# Side-chain changes in a minibinder against flagellar protein FliS

The target is the flagellar protein FliS.

Target sequence: MSFAHNQAMSAYRTAAAQVPPNVAVVKLYDLAIRSIRLAIVSLGEGKVEDTYIAVNKACQVLRGLTSNLRFSPDNDMADTLKSTYVANMIALHTAFGKPDAARRYAQIAEGLLELRNAWADIAGMPRAKSLLQRSTSNAVRTPL

Starting binder sequence: MSEPERFRRLYERILRMLRRLAEFFADDPIGERARRAIDRLRKNPPTPDDFLSGFDFNEGDRDLARLLFEAVDDA

Predicted structure:
């Protein structure tokens, strides 16, 4: 039995509750992107179980974002974001086990990163760099 | 960058993501959903307030709280 464990869980809830909503969105995007990056690394190392776990983590984050959307009869933004998150969860699941899974993961992460950086601009947070970018590149080839 | 420009960029990035999804799933119901979402978003563009109030994080959602704490702790 651990008093410290119970105090740690309470501290978690308190700290999470103090994060402004727009900052929370960016942080959750970061977690999803990091999880996809871990899936790419794990896949390259032949660690199938670790790849699956990382993909599931990314989907859990996207599901969390979806579950906490605020729907309004006055606009369709929440419905649009839900459609986006659901489609990305399916794309991640569909990519698992495919020969080009790493390429698909990278494309999904890049798209999420673009959204993350747009939210970051609103939240006053710094933009994060793509793994594909070491310098500014305007290569526009569509991988699909 | 000005505040109106920041919201316009978010709007454009959402549209771009939807277009990529529509192309990737061209012959799939997901692609059709993405195309409908693009049409809806263009017909009723969100205001800055729509973006700022787009999430209502539930304090009682323990799964979200754990994920958010994990997300913040990695920063």
């Amino acid at each position: 039995m651990s008093f410290a464990h119970n105090q740690a869980m309470s501290a978690y809830r308190t700290a999470a509750a103090q994060v402004p909503p727009n900052v929370a969105v960016v942080k959750l995007y970061d977690l999803a992107i990091r999880s996809i990056r871990l899936a790419i690394v794990s896949l390259g190392e032949g660690k199938v179980e670790d790849t699956y776990i990382a993909v599931n983590k990314a989907c859990q984050v996207l599901r969390g974002l979806t579950s906490n959307l605020r729907f309004s009869p006055d606009n369709d933004m929440a419905d649009t974001l839900k459609s986006t998150y659901v489609a990305n969860m399916i794309a991640l699941h569909t990519a698992f086990g495919k020969p080009d899974a790493a390429r698909r993961y990278a494309q999904i992460a890049e798209g999420l990163l673009e959204l993350r950086n747009a939210w970051a601009d609103i939240a006053g947070m710094p933009r994060a760099k793509s793994l594909l970018q070491r310098s500014t590149s305007n290569a526009v080839r569509t991988p699909l | 960058m000005s505040e109106p420009e920041r919201f316009r960029r978010l709007y454009e990035r959402i549209l771009r993501m939807l277009r990529r999804l529509a192309e990737f799933f061209a012959d799939d119901p997901i692609g059709e959903r993405a195309r409908r979402a693009i049409d809806r978003l263009r017909k009723n563009p969100p205001t800055p307030d729509d973006f700022l109030s787009g999430f209502d994080f539930n304090e009682g959602d323990r799964d979200l709280a754990r994920l958010l704490f994990e997300a913040v702790d990695d920063a």

All structures and binding outcomes described here are predicted, not measured.

## R13A

The first candidate, R13A, outperforms the starting design in silico. In the binder's first helix, arginine lies against target E114 and A118, whereas alanine only grazes these residues and L115. Binder F25 also gains a contact with target A87. One reading is that a small side chain lets the helix settle more comfortably against FliS. This candidate becomes the parent, the design on which further changes are made.

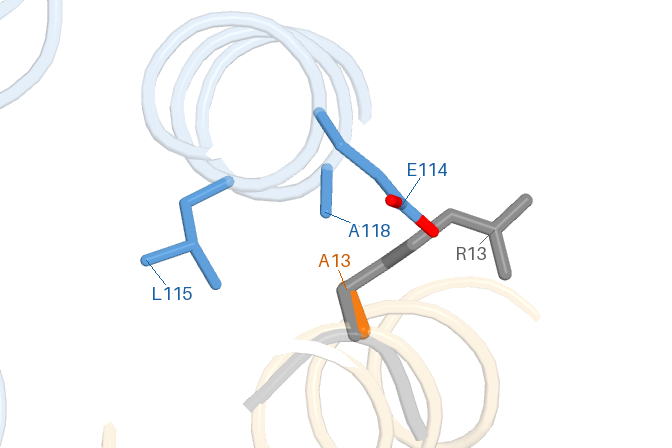
R13A is shown beside target E114, L115 and A118, with the old side chain in gray, the new one in orange and target residues in blue. Throughout, dashed lines are the polar contacts of just the one model drawn; a bond that most other predictions lack is treated as absent in the text.

## P46L

P46L is a far poorer predicted binder than the parent and is dropped. The proline sits in a binder loop and rests against target M77. With leucine, the binder cannot be placed reliably, so there are no new contacts to compare. Proline restricts the backbone and may hold this loop in a shape that leucine does not maintain.

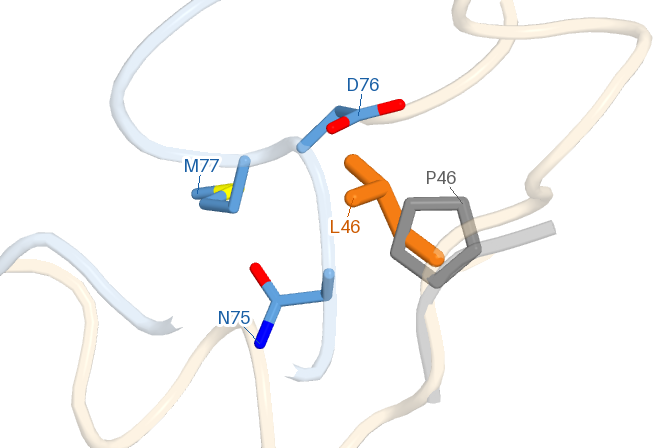
P46L is shown with target N75, D76 and M77.

## R9M + L67Q

The pair R9M + L67Q comes out far behind in the prediction, and neither change is kept. In the parent, R9 of the first helix lies near the similarly charged target R127, and L67 of the fourth helix contacts target V61. The candidate yields no dependable model of the complex. Relieving a charge repulsion should be benign, so suspicion falls on the polar glutamine at a hydrophobic contact, although neither change is tested alone.

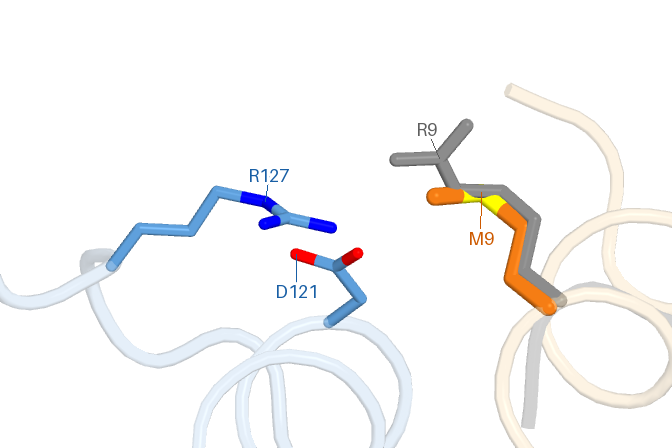
R9M appears alongside target D121 and R127.

## L68F

L68F underperforms the parent in silico. Leucine in the fourth helix meets target A16, A24 and L28; phenylalanine keeps the alanines but trades L28 for V19. Elsewhere, binder R62 and L64 gain contacts, while binder D56 loses its contact with target R70. The flat ring probably fits this hydrophobic patch less well than a branched side chain. Leucine stays.

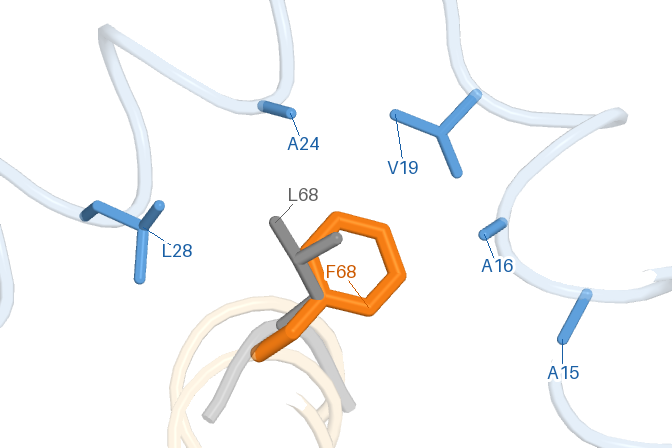
L68F is drawn among target A15, A16, V19, A24 and L28.

## F7Y + L52I

Together, F7Y + L52I are predicted to be very harmful and are discarded. Tyrosine in the first helix contacts target I122, just as phenylalanine does. In the third helix, leucine brushes the same target residue, while isoleucine has no consistent partner. An added hydroxyl may be unwelcome at a nonpolar contact, and a beta-branched residue may strain the helix, but the contacts do not explain so large a loss or identify its source.

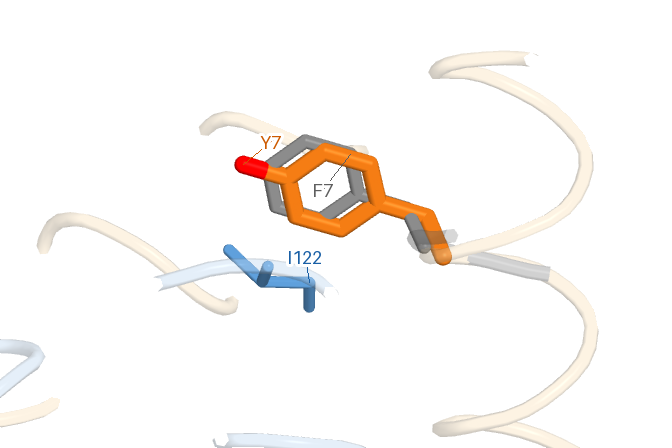
F7Y is shown next to target I122.

## S53T

S53T finishes about level with the parent in the prediction. Serine and threonine at this third-helix position both make only glancing contact with target R70, so the extra methyl group seems to have little to act on. A hydrogen bond appears between binder D61 and target N68 without evident net benefit. The change is not adopted.

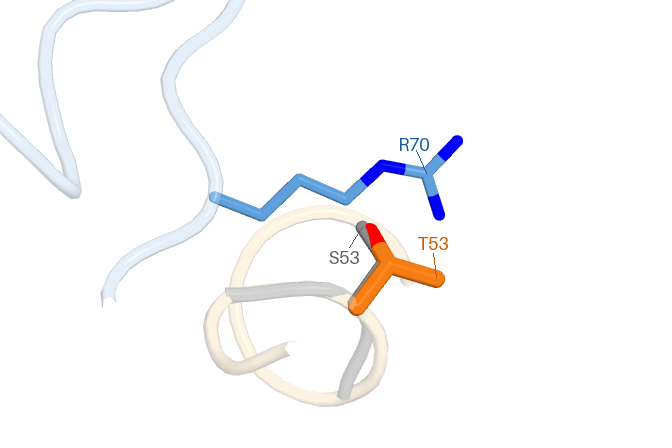
S53T is pictured with target R70.

## G54A

G54A is a better predicted binder and becomes the parent, now carrying R13A + G54A. This loop residue forms a backbone-to-backbone hydrogen bond with target R70 both before and after the change. Elsewhere, binder D61 bonds to target N68, and binder R66 and V72 reach target Y12 and V19, respectively. The D61 bond also appears with S53T, so it is unlikely to explain the gain alone. Alanine is less flexible than glycine and may steady the loop in its bound shape.

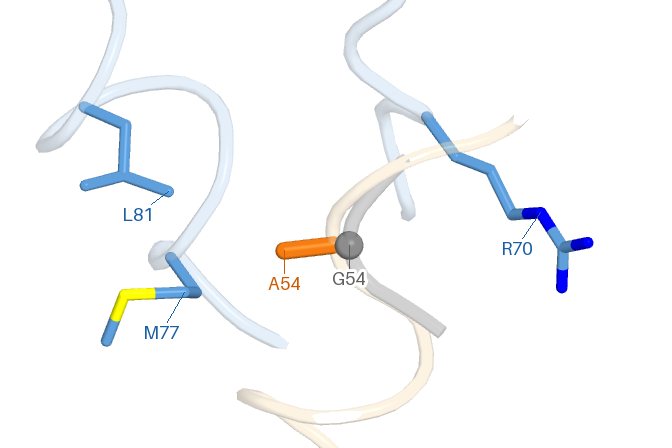
G54A is shown with target R70, M77 and L81.

## F7P + F55L

With F7P + F55L, the candidate falls far behind the parent in silico and is set aside. Binder F55 reaches from a loop into a hydrophobic pocket formed by target V25, L65, L69, L81, Y85 and W119. Leucine retains only V25 and W119 of these, while adding target P21. Proline at binder position 7 nearly loses target I122 and lacks the backbone amide hydrogen that supports a helix. An underfilled pocket, a disturbed helix or both could be responsible.

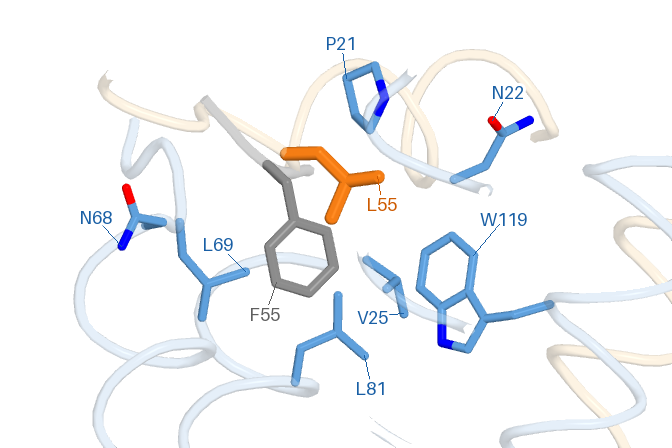
F55L is drawn among target P21, V25, L69, L81, W119 and their neighbors.

## M17F

M17F is predicted to be strongly harmful. Methionine in the first helix fits among target T84, N88, G111, L112 and L115, and phenylalanine keeps all but L112. Binder L21 and F25 also lose contact with target T84 and A87, respectively. This suggests that the rigid ring cannot follow a groove that flexible methionine fits, and displaces the neighboring stretch of the binder. The parent keeps methionine.

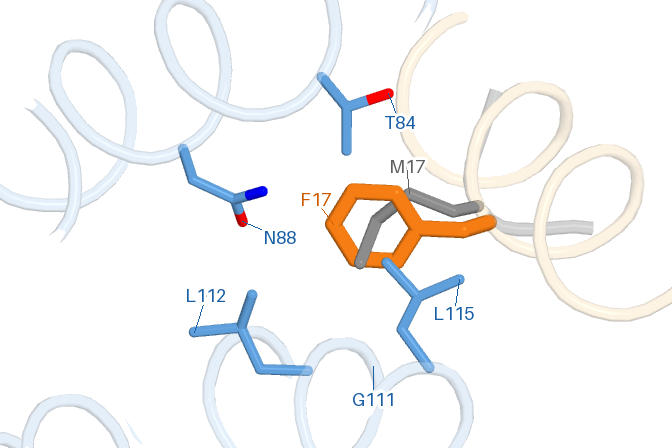
M17F appears with target T84, N88, G111, L112 and L115.

## F7H + R33V

F7H + R33V underperforms by a wide margin in silico and is not kept. Histidine preserves the contact with target I122, while valine in the second helix scarcely reaches target S83, against which arginine lies. Binder M17 and L21 both lose target T84. Every candidate that replaces F7 fares much worse in the prediction, hinting that a nonpolar ring matters there, but each carries a second change that could be responsible.

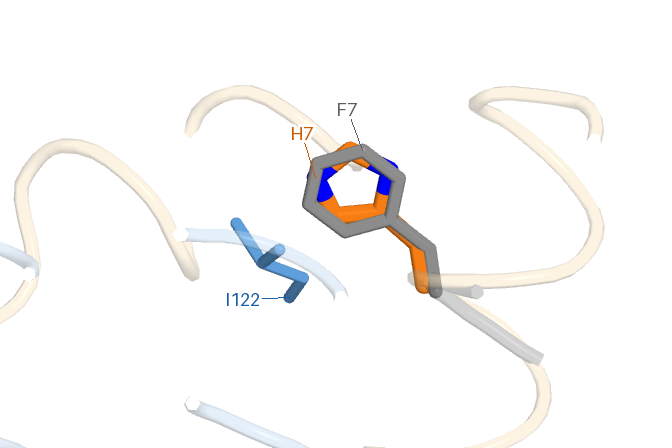
F7H is shown beside target I122.

## A65S

The prediction rates A65S as harmless but no improvement, so the parent stands. Serine in the fourth helix lies against target Y12 just as alanine does, and the contact between binder V72 and target V19 disappears without apparent cost. Serine is probably small enough to fit in much the same way.

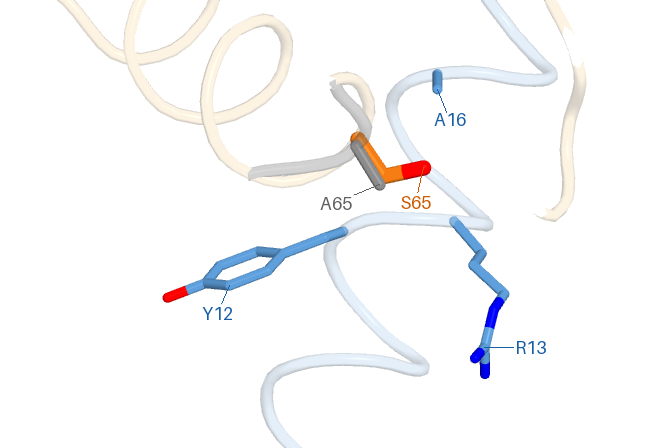
A65S is pictured with target Y12, R13 and A16.

## R62A

R62A comes out roughly even with the parent in the prediction. Arginine in the fourth helix leans against target M9, which alanine hardly reaches. Contacts from binder M17 to target N88 and from binder V72 to target V19 also lapse. The long side chain appears to contribute little, but removing it brings no gain, and it is retained.

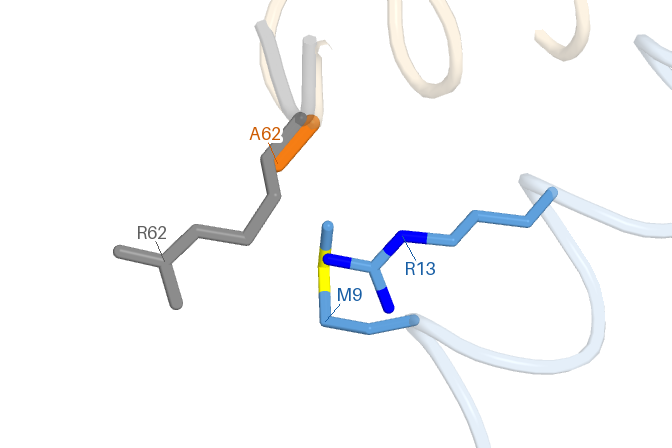
R62A is drawn near target M9 and R13.

## R20K + N58S

As a predicted binder, R20K + N58S is about equal to the parent. Arginine in the first helix forms a salt bridge with target E114, whereas lysine only skims it. In the loop, the backbone hydrogen bond from binder N58 to target N68 is lost with serine, as is the bond from binder D61 to that residue. These polar links seem dispensable in this setting. Neither change is carried forward.

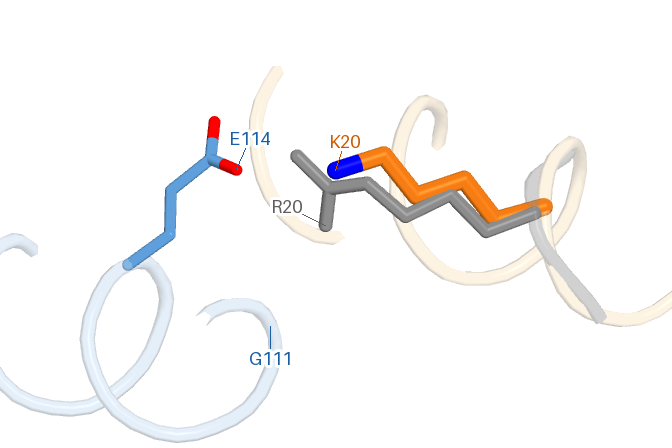
R20K appears beside target G111 and E114.

## A65N

A65N makes little difference in silico and is not retained. Asparagine keeps only a marginal contact with target Y12, against which alanine sits. Taken with A65S, this suggests that the position tolerates modest polar side chains and that its contact with the tyrosine adds little to predicted binding.

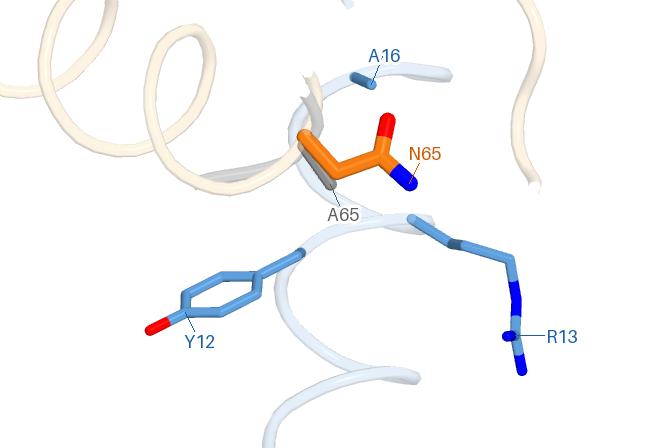
A65N is shown with target Y12, R13 and A16.

## R6N + L64W

R6N + L64W gives a poorer predicted binder, leaving the parent unchanged. In the first helix, arginine contacts target D121 and I122; asparagine loses I122 but hydrogen-bonds to the D121 backbone. In the fourth helix, tryptophan keeps leucine's contacts with target L28 and N68 and adds target G64, while binder D61 loses its bond to N68. The bulky ring may crowd the site, or the shorter residue at position 6 may cover too little; the two effects cannot be separated.

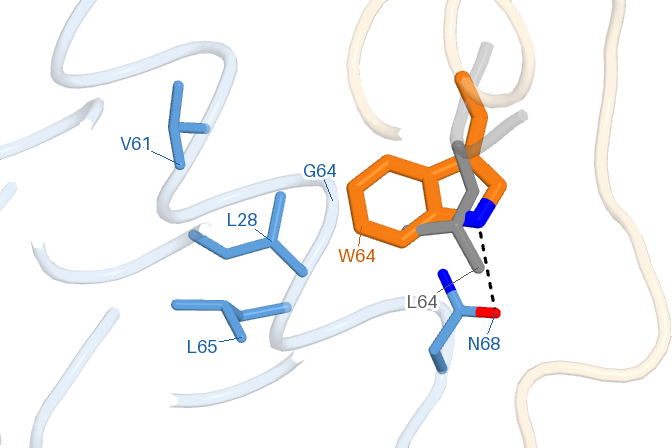
L64W is drawn among target L28, V61, G64, L65 and N68.

## D74W

D74W is predicted to be essentially neutral. Aspartate near the end of the fourth helix forms a salt bridge with target R34, and tryptophan finds no lasting contact with FliS. Salt bridges open to water often contribute little net stability, which may be why this one can be spared. The parent keeps aspartate.

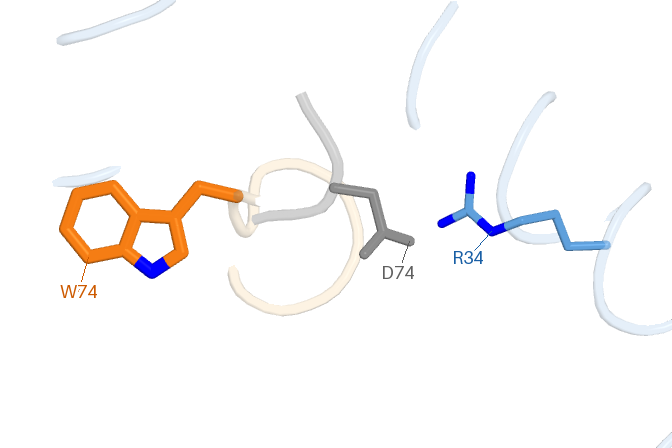
D74W is pictured next to target R34.

## L21K + A37L

L21K + A37L comes out ahead in the prediction, and both changes are kept. In the first helix, leucine contacts target T84 and A87; lysine keeps A87 and hydrogen-bonds to target N88. In the second helix, alanine hardly reaches target T80, whereas leucine lies against both D79 and T80. Binder L18 gains target T84 and binder R20 gains target P143 and L144, although binder I14 and M17 give up some contacts. Lysine's hydrocarbon stem and polar tip plausibly suit this mixed surface, and leucine may fill a gap, but neither can be credited alone.

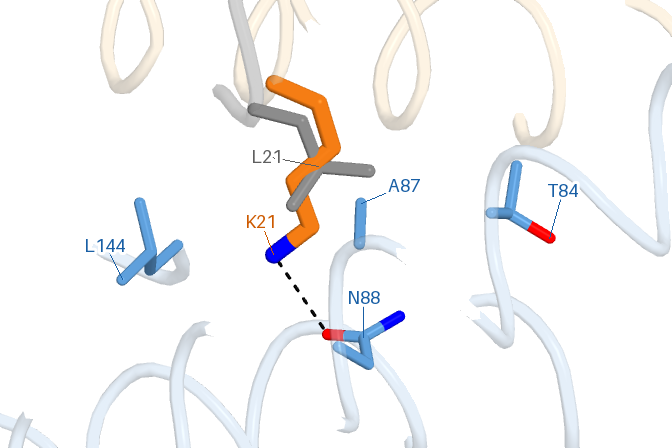
L21K is shown with target T84, A87, N88 and L144.

## R13A + L21K + A37L + G54A

The best design overall combines R13A + L21K + A37L + G54A. It is a far better predicted binder than the starting design, and its interface is modelled with confidence.

Final binder sequence: MSEPERFRRLYEAILRMLRRKAEFFADDPIGERARRLIDRLRKNPPTPDDFLSAFDFNEGDRDLARLLFEAVDDA

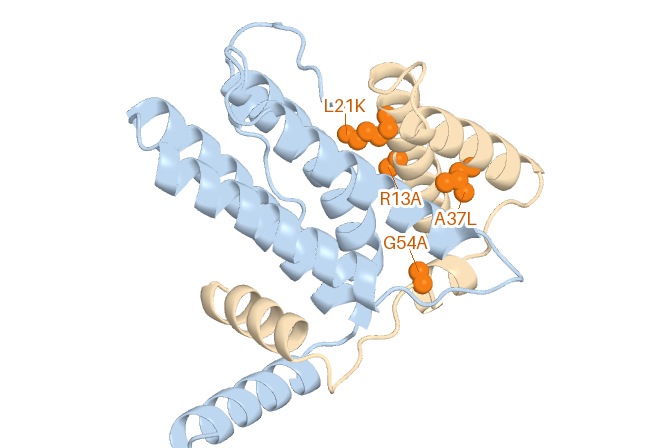
The whole final complex shows FliS in pale blue and the binder in pale orange, with the side chains of R13A + L21K + A37L + G54A as orange spheres.

The predictions favor a binder that covers the hydrophobic surfaces of FliS with closely fitted side chains. In the first helix, F7 and L10 meet the region around target I122, and flexible M17 lies among target T84, G111 and L115. In the loops, P46 rests on target M77, aromatic F55 fills the pocket lined by target Y85 and W119, and F57 covers target A24 and V25. The fourth helix lays L64, L67 and L68 along target L28, L31 and V61. Single changes support methionine at 17, proline at 46 and leucine at 68. The evidence for binder F7, F55, L64 and L67 comes from paired changes, and that for L10 and F57 from contacts alone.

Around this core, the predictions favor a small residue at binder position 13, alanine over glycine at 54, and lysine at 21 together with leucine at 37. They are largely indifferent to the changes tried at binder positions 20, 53, 58, 62, 65 and 74, even where a salt bridge or hydrogen bond is lost. They disfavor phenylalanine in place of M17 or L68 and leucine in place of P46. Less certainly, they also argue against enlarging L64, shrinking F55, replacing F7 or making L67 polar.